# Side-chain changes in a minibinder against seal paired immunoglobulin-like type 2 receptor beta

## Sequences and site

The target is paired immunoglobulin-like type 2 receptor beta, isoform X2, from Phocidae: MGLSLLLSLLLLPTCLQAGSSDECDLYPDYGIEQPNHLSAPVGGSVHINFSFYYCWQLANDPRVSVALRRERFHGEVIYNSTGPFIHEEYKNRICLNLPKGQKFGSLQISNLRKEDEHIYFCRVQVETLRDGTKLWQSLQGTRLTITHE

The starting design is a helical minibinder of 93 residues: MSEKIIEKIEVSYSAWRLAVQRLKENPNEESFELAFEAEQIFQEDMRKIARSLKSPEDRERFKKIFSKLTSEETKKNPEKYSKNLEELRKLIQ

Folding the sequences together gives this model.
């Protein structure tokens, strides 16, 4: 992936990014809310309920994608709605519910295992009408605690 | 408003500037992810200030300060970004 494409995914101006724009009243306002902590027993399920907001106008086909990374902000991707992609350890155990046009949804992890005990970070990507692709992620994530039956 | 918030922003602003510089010098997935994380942290720190501002006039002054801090001219010049950080401090006093 070339430098120009990588820089275009950042939300703040950089020296190689084509024109600083005033897309959002000089300050891009965006975010993701997800629970700080969830707990469920082995064999059970959890719903990481999330919501997101943004100030950009979306393209007619916004191609909203949601990804989940584990353990660190820049950790391993375990789910991406585009592709789609599901990490082998989570095969058949992750489901996204994000109704078209909604800014809230749920990522379900089922048949929980002790090895699922991580911090999980939602990352959202959209196509905007005039400002290209936008990408942002939760900073806190959701810590998942797995209890013994 | 807290002086601790300004001190945190001085750190996150510096981390962001350096991470973007490293990404420009050596673009790859790792340097992108570090710059992306640093950007999200700096933005969250600034967003906390924005949410505490009540008047439209204060919000407008905040937006101008934020725009300056993210400009290339200001990022490259310690005197300029120090001045804008001080203006941010005055705004939240």
């Amino acid at each position: 992936m070339g430098l120009s494409l990588l820089l275009s995914l950042l939300l703040l101006p950089t020296c190689l990014q084509a024109g600083s724009s005033d897309e959002c009243d000089l300050y891009p306002d965006y975010g993701i809310e997800q629970p700080n902590h969830l707990s469920a027993p082995v064999g059970g399920s959890v719903h990481i309920n999330f919501s997101f907001y943004y100030c950009w106008q979306l393209a007619n086909d916004p191609r909203v994608s949601v990804a989940l990374r584990r353990e660190r902000f820049h950790g391993e991707v375990i789910y991406n709605s585009t592709g789609p992609f599901i990490h082998e350890e989570y095969k058949n155990r992750i489901c996204l519910n994000l109704p078209k046009g909604q800014k809230f949804g749920s990522l379900q992890i089922s048949n929980l295992r002790k090895e699922d005990e991580h911090i999980y970070f939602c990352r959202v990507q959209v196509e905007t009408l005039r400002d290209g692709t936008k990408l942002w992620q939760s900073l806190q994530g959701t810590r998942l605690t797995i209890t013994h039956e | 408003m807290s002086e601790k918030i300004i001190e945190k922003i001085e750190v996150s602003y510096s981390a962001w500037r350096l991470a973007v510089q490293r990404l420009k010098e050596n673009p790859n997935e790792e340097s992108f992810e570090l710059a992306f994380e640093a950007e999200q942290i700096f933005q969250e720190d600034m967003r906390k200030i924005a949410r505490s501002l009540k008047s439209p006039e204060d919000r407008e002054r905040f937006k101008k300060i934020f725009s300056k801090l993210t400009s290339e001219e200001t990022k490259k010049n310690p005197e300029k970004y120090s001045k804008n950080l001080e203006e941010l401090r005055k705004l939240i006093q």

Binder helix 2 crosses a target surface made up of basic Arg69 and Arg123, the loop residues Phe73 and His74, and a largely hydrophobic stretch from Leu135 to Leu139. Helices 2 and 3 together meet the target segment from Asp25 to Tyr30, and the starting design also touches the target's leucine-rich N terminus. All structures and binding outcomes here are computed predictions, not experimental measurements.

Each step changes the binder and is compared with the parent sequence, the best design up to that point.

## Helices 2 and 3 across the site

Step 1 makes Glu37Pro + Arg47His, and computed binding goes down sharply. In the parent sequence, Glu37 rests on target Phe73, while Arg47 pairs with target Asp29 and lies against target Tyr27 and Tyr30. The variant cannot be placed reliably on the target. Proline may distort helix 2, but the two changes are not separated.

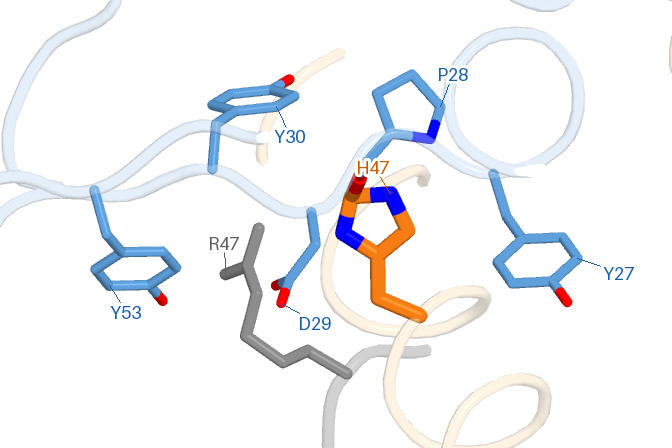
Arg47His is shown with target Tyr27, Asp29 and Tyr30, with the old side chain in gray, the new one in orange and target residues in blue. Dashes in these pictures mark polar contacts in a single prediction; only those that persist from model to model count as bonds in the text.

With Phe42Trp + Arg47Glu in step 2, computed binding goes down. The binder sits differently, Trp42 lacks the phenylalanine's contact with target Leu12, and Glu47 holds none of the arginine's partners. Repulsion from target Asp29 or the larger ring could be responsible.

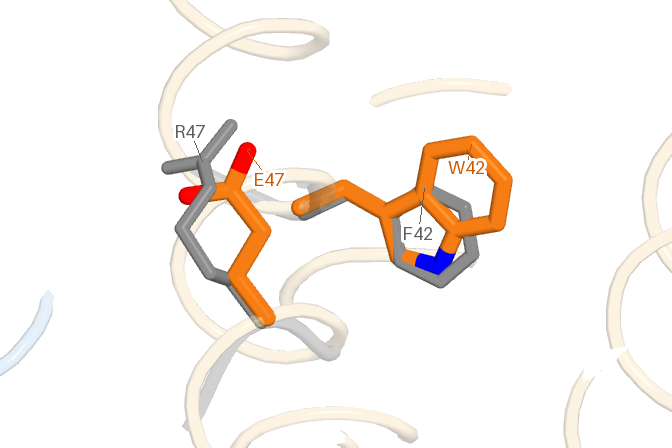
Arg47Glu and Phe42Trp are shown with the old binder superimposed on the new pose.

Step 3, Arg51Met + Phe62Trp, lowers computed binding. Methionine loses the arginine's hydrogen bond to target Tyr53, whereas Trp62 still meets target Tyr27. The binder shifts and gives up some packing on target Leu10 and Leu12, which may add to the cost.

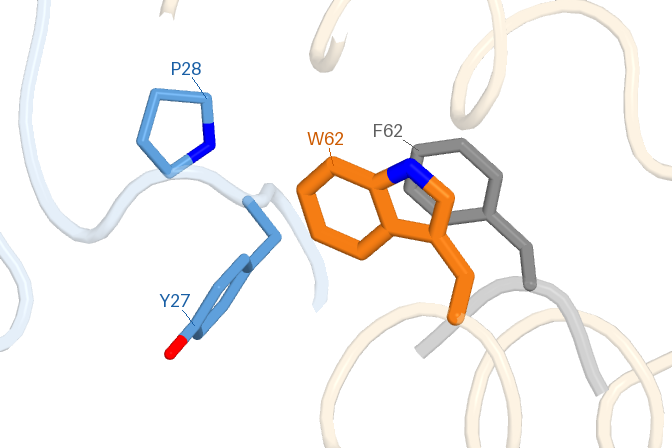
Phe62Trp is shown beside target Tyr27 and Pro28.

Step 4 introduces Glu33Arg + Arg51Ile, and computed binding falls steeply. Binder Glu33 originally forms salt bridges with target Arg69 and Arg123, and binder Arg51 hydrogen-bonds to target Tyr53. No dependable complex is predicted for the variant, plausibly because a positive charge now faces the two target arginines.

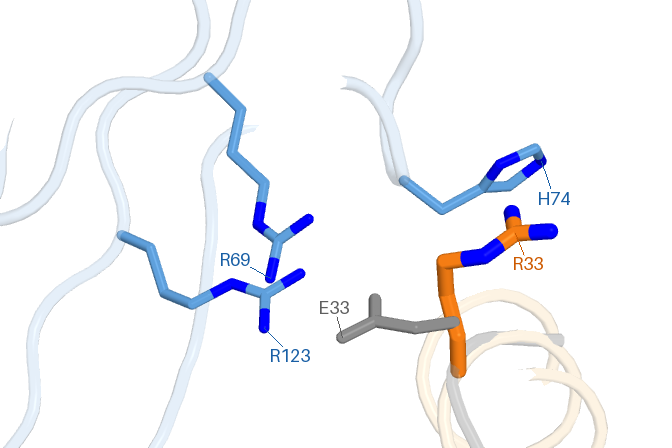
Glu33Arg is laid onto the earlier pose, with target Arg69, His74 and Arg123.

Ala35Leu + Phe62Val, in step 5, sends computed binding far down. Position 35 trades a marginal contact with target Leu10 for one with target Pro13, and the short Val62 no longer holds target Tyr27. The binder also shifts, bringing its Glu60 near target Glu23. Lost aromatic packing and charge repulsion may both contribute. The starting design remains the parent sequence.

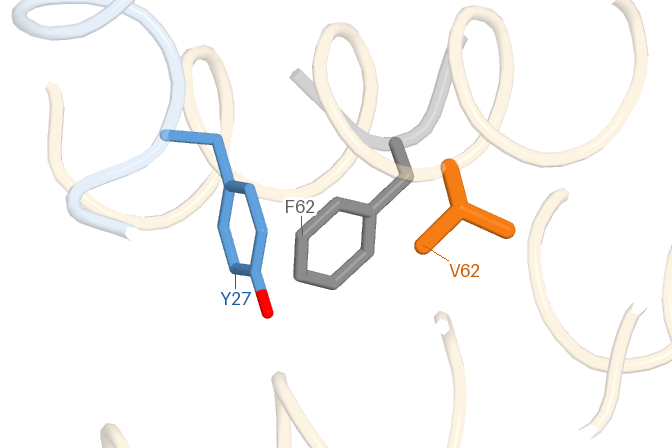
Phe62Val is shown with target Tyr27.

## The surface from target Phe73 to Tyr30

Step 6 makes Phe36Leu + Glu37Tyr, and computed binding goes up. Binder Phe36 sits among target residues including Phe73, Arg123, Leu135 and Trp136, whereas leucine only grazes Arg123 and Leu135. Binder Tyr37 keeps the glutamate's contact with target Phe73 and extends to target His74 and Leu139. A ring probably suits this largely nonpolar surface better than a carboxylate, although neither change is tested alone. Both are carried forward in the new parent sequence.

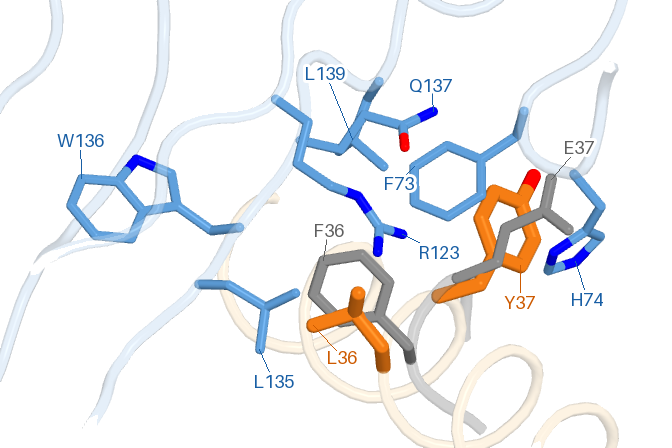
Phe36Leu and Glu37Tyr are shown with target Phe73, His74, Arg123, Leu135 and Leu139.

In step 7, Glu39Phe + Ala50Val brings computed binding down by a large margin. In the parent sequence, Glu39 now hydrogen-bonds to target Tyr30. Phenylalanine can only lean on that ring, and binder Gln40 loses its own contact with it. Val50 meets target Tyr27 more fully than alanine does, so added nonpolar contact apparently fails to offset the disturbance around Tyr30.

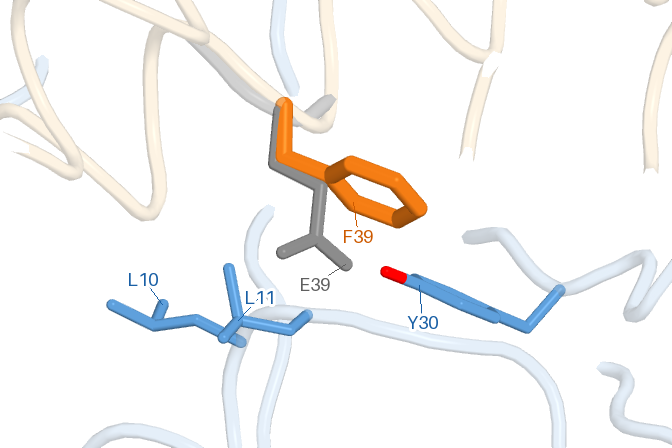
Glu39Phe is shown with target Leu10, Leu11 and Tyr30, with the old binder laid onto the new pose.

Step 8 tests Glu39Lys + Phe66Tyr, and computed binding drops sharply. Lys39 loses the hydrogen bond to target Tyr30. Binder Phe66 lies against target Tyr27 and Pro28, but tyrosine only brushes Pro28, perhaps because its hydroxyl fits poorly there. The salt bridge from binder Arg47 to target Asp29 also disappears.

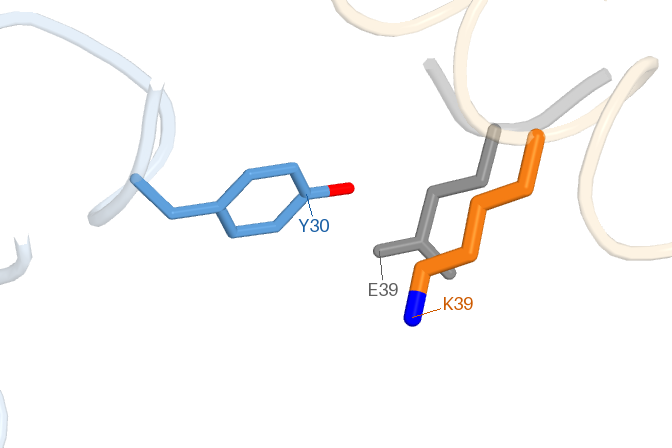
Glu39Lys is shown beside target Tyr30.

After Gln43Tyr + Arg51Phe in step 9, computed binding is essentially unchanged. Tyr43 adds target Tyr27 and Pro28 to the glutamine's contact with Tyr30, and Phe51 settles against target Glu23, which arginine hardly reaches. The wider contact brings no predicted benefit, and the parent sequence is kept.

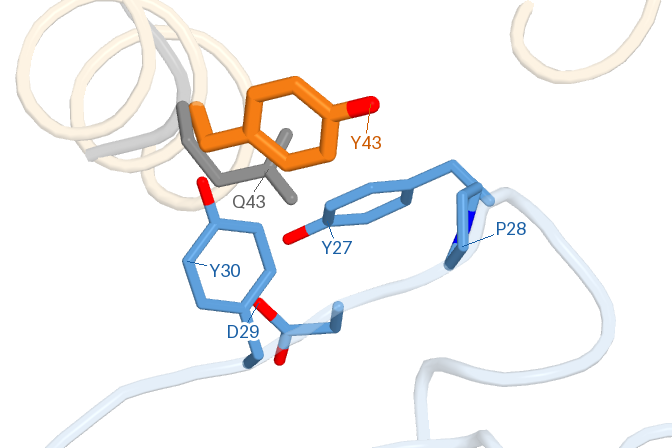
Gln43Tyr is shown with target Tyr27, Pro28, Asp29 and Tyr30.

Step 10, Gln43Asp + Arg47Gly, raises computed binding. Asp43 stays against target Tyr30 and gains a hydrogen bond to it, as binder Glu39 loses its own. Glycine gives up the arginine's salt bridge to target Asp29 and its hydrogen bonds to target Tyr53 and the Tyr30 backbone. Nearby, binder Ala50 now rests on target Leu26, and binder Arg51 hydrogen-bonds to target Tyr27. Removing a long side chain may let the helix seat better, but the gain belongs to the pair. Both changes join the parent sequence.

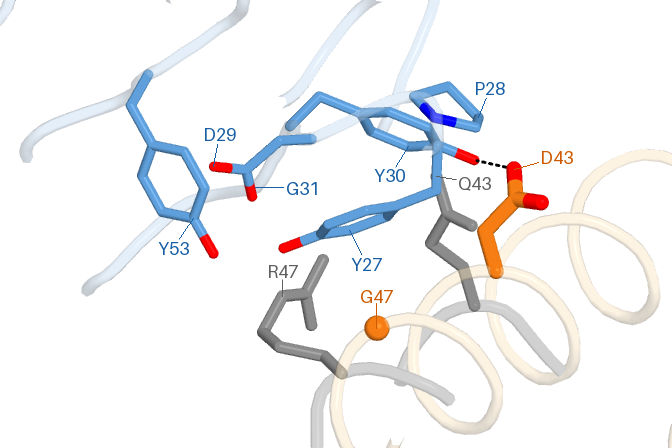
Gln43Asp and Arg47Gly are shown with target Tyr27, Asp29, Tyr30 and Tyr53.

## Outlying positions and the target's arginine pair

Ser14Ala + Arg51Lys, in step 11, leaves computed binding about level, and the changes are not retained. Position 14 has no lasting target contact in either form. Lys51 loses the hydrogen bond to target Tyr27 and only skims it and Asp29, suggesting that this bond matters little.

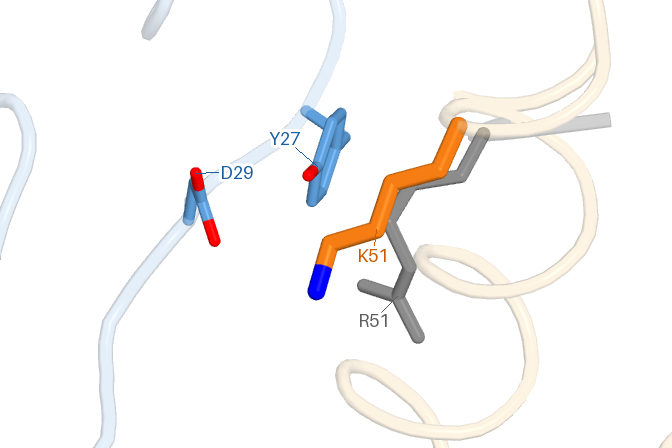
Arg51Lys is shown with target Tyr27 and Asp29.

Step 12 makes Glu33Lys + Lys63Val, and computed binding goes down steeply. The changes remove the acid paired with target Arg69 and Arg123 and the lysine lying against target Asp25, and the variant has no reliable placement. As in step 4, repulsion at position 33 is a likely cause, though both steps include a second change.

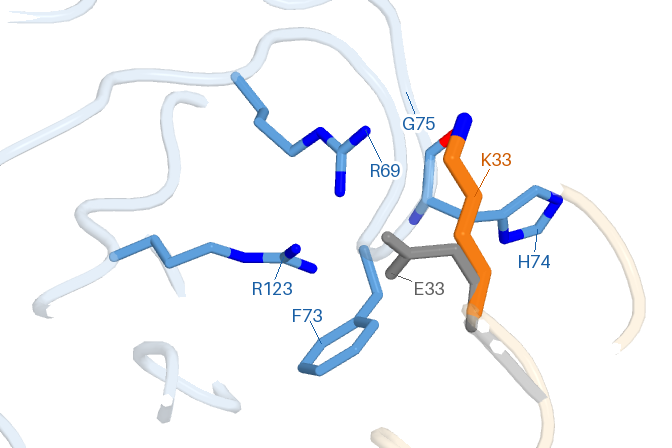
Glu33Lys is laid onto the earlier pose, with target Arg69, Phe73, His74 and Arg123.

With Ile9Val + Ser55Lys in step 13, computed binding holds roughly steady. Position 9 lies in helix 1 and position 55 in a loop, and neither engages the target consistently before or after. The parent sequence stays as it is.

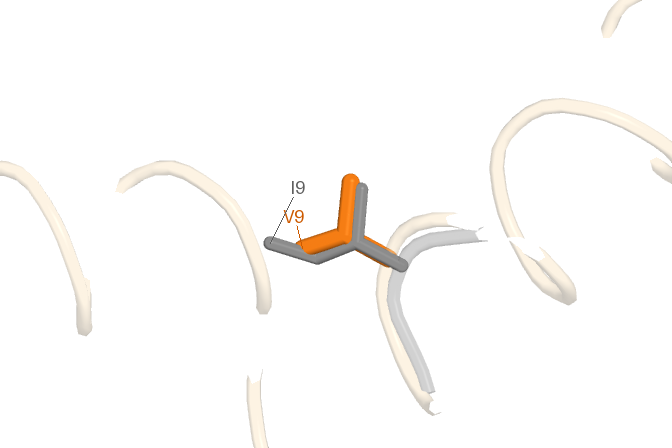
Ile9Val is shown with the old binder superimposed on the new pose.

## The region between target Tyr30 and Gln137

In step 14, Gln40Met + Ala50Lys takes computed binding far down. Binder Gln40 fits against target Tyr30, Trp136 and Leu139 and hydrogen-bonds to the backbone of target Gln137. Methionine broadens the packing but lacks the amide for that bond. Lys50 gains a salt bridge with target Glu23, yet binder positions 50, 59 and 62 all lose contact with target Leu26. Either the missing bond or the disrupted packing could explain the drop.

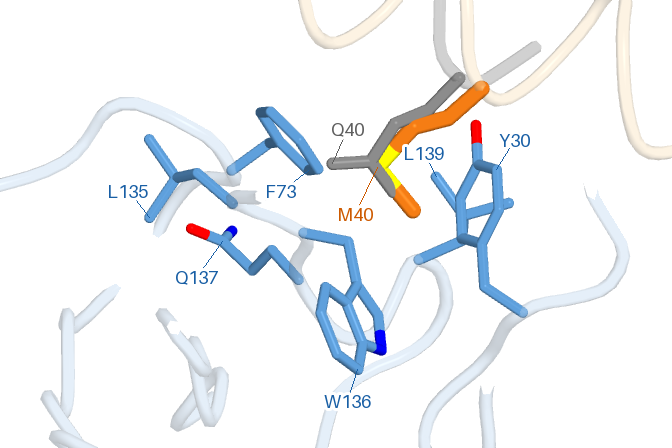
Gln40Met is shown with target Tyr30, Phe73, Trp136, Gln137 and Leu139.

Step 15 introduces Glu33Asp + Gln40Arg, and computed binding goes down. Asp33 preserves the salt bridges to target Arg69 and Arg123. Arg40 bonds to the target backbone at Tyr30 instead of Gln137 and leaves Trp136, while binder Leu36 loses target Phe73. The contacts point toward position 40, although a cost from the shorter acid cannot be excluded.

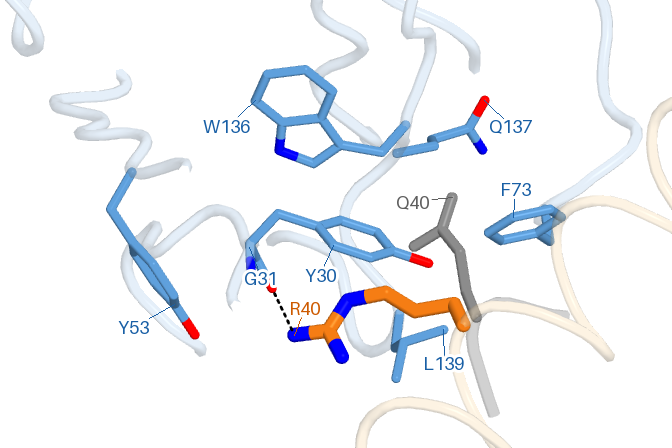
Gln40Arg is shown with target Tyr30, Phe73, Trp136, Gln137 and Leu139.

## The whole interface

The best design, from step 10, carries Phe36Leu + Glu37Tyr + Gln43Asp + Arg47Gly: MSEKIIEKIEVSYSAWRLAVQRLKENPNEESFELALYAEQIFDEDMGKIARSLKSPEDRERFKKIFSKLTSEETKKNPEKYSKNLEELRKLIQ

Its computed binding is higher than that of the starting design. Its interface is predicted with confidence and no longer includes the target's leucine-rich N terminus.

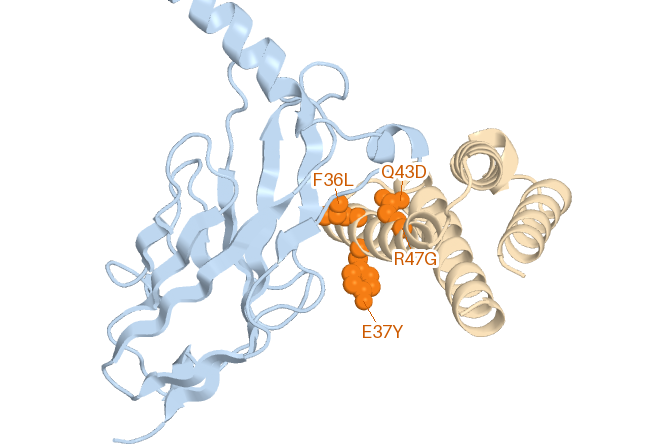
The final complex shows the target in pale blue, the binder in pale orange and the side chains that differ from the start as orange spheres.

The predictions favor a binder whose helix 2 presents an acid at position 33 to target Arg69 and Arg123, and leucine with tyrosine at positions 36 and 37 to the surface around target Phe73. They favor glutamine at position 40, which combines packing with a backbone hydrogen bond, and aspartate at 43, bonded to target Tyr30, together with glycine at 47. Small Ala50 and aromatic Phe62 and Phe66 complete the binder's interface by covering target Leu26, Tyr27 and Pro28. Binder positions 9, 14, 51 and 55 appear more tolerant.

Because changes come in pairs, each single-residue preference is an inference. With that limit, the predictions argue against a positive charge at binder position 33, proline within helix 2, phenylalanine or lysine at 39, methionine or arginine at 40, larger residues at 50, and replacing the phenylalanines at 62 and 66.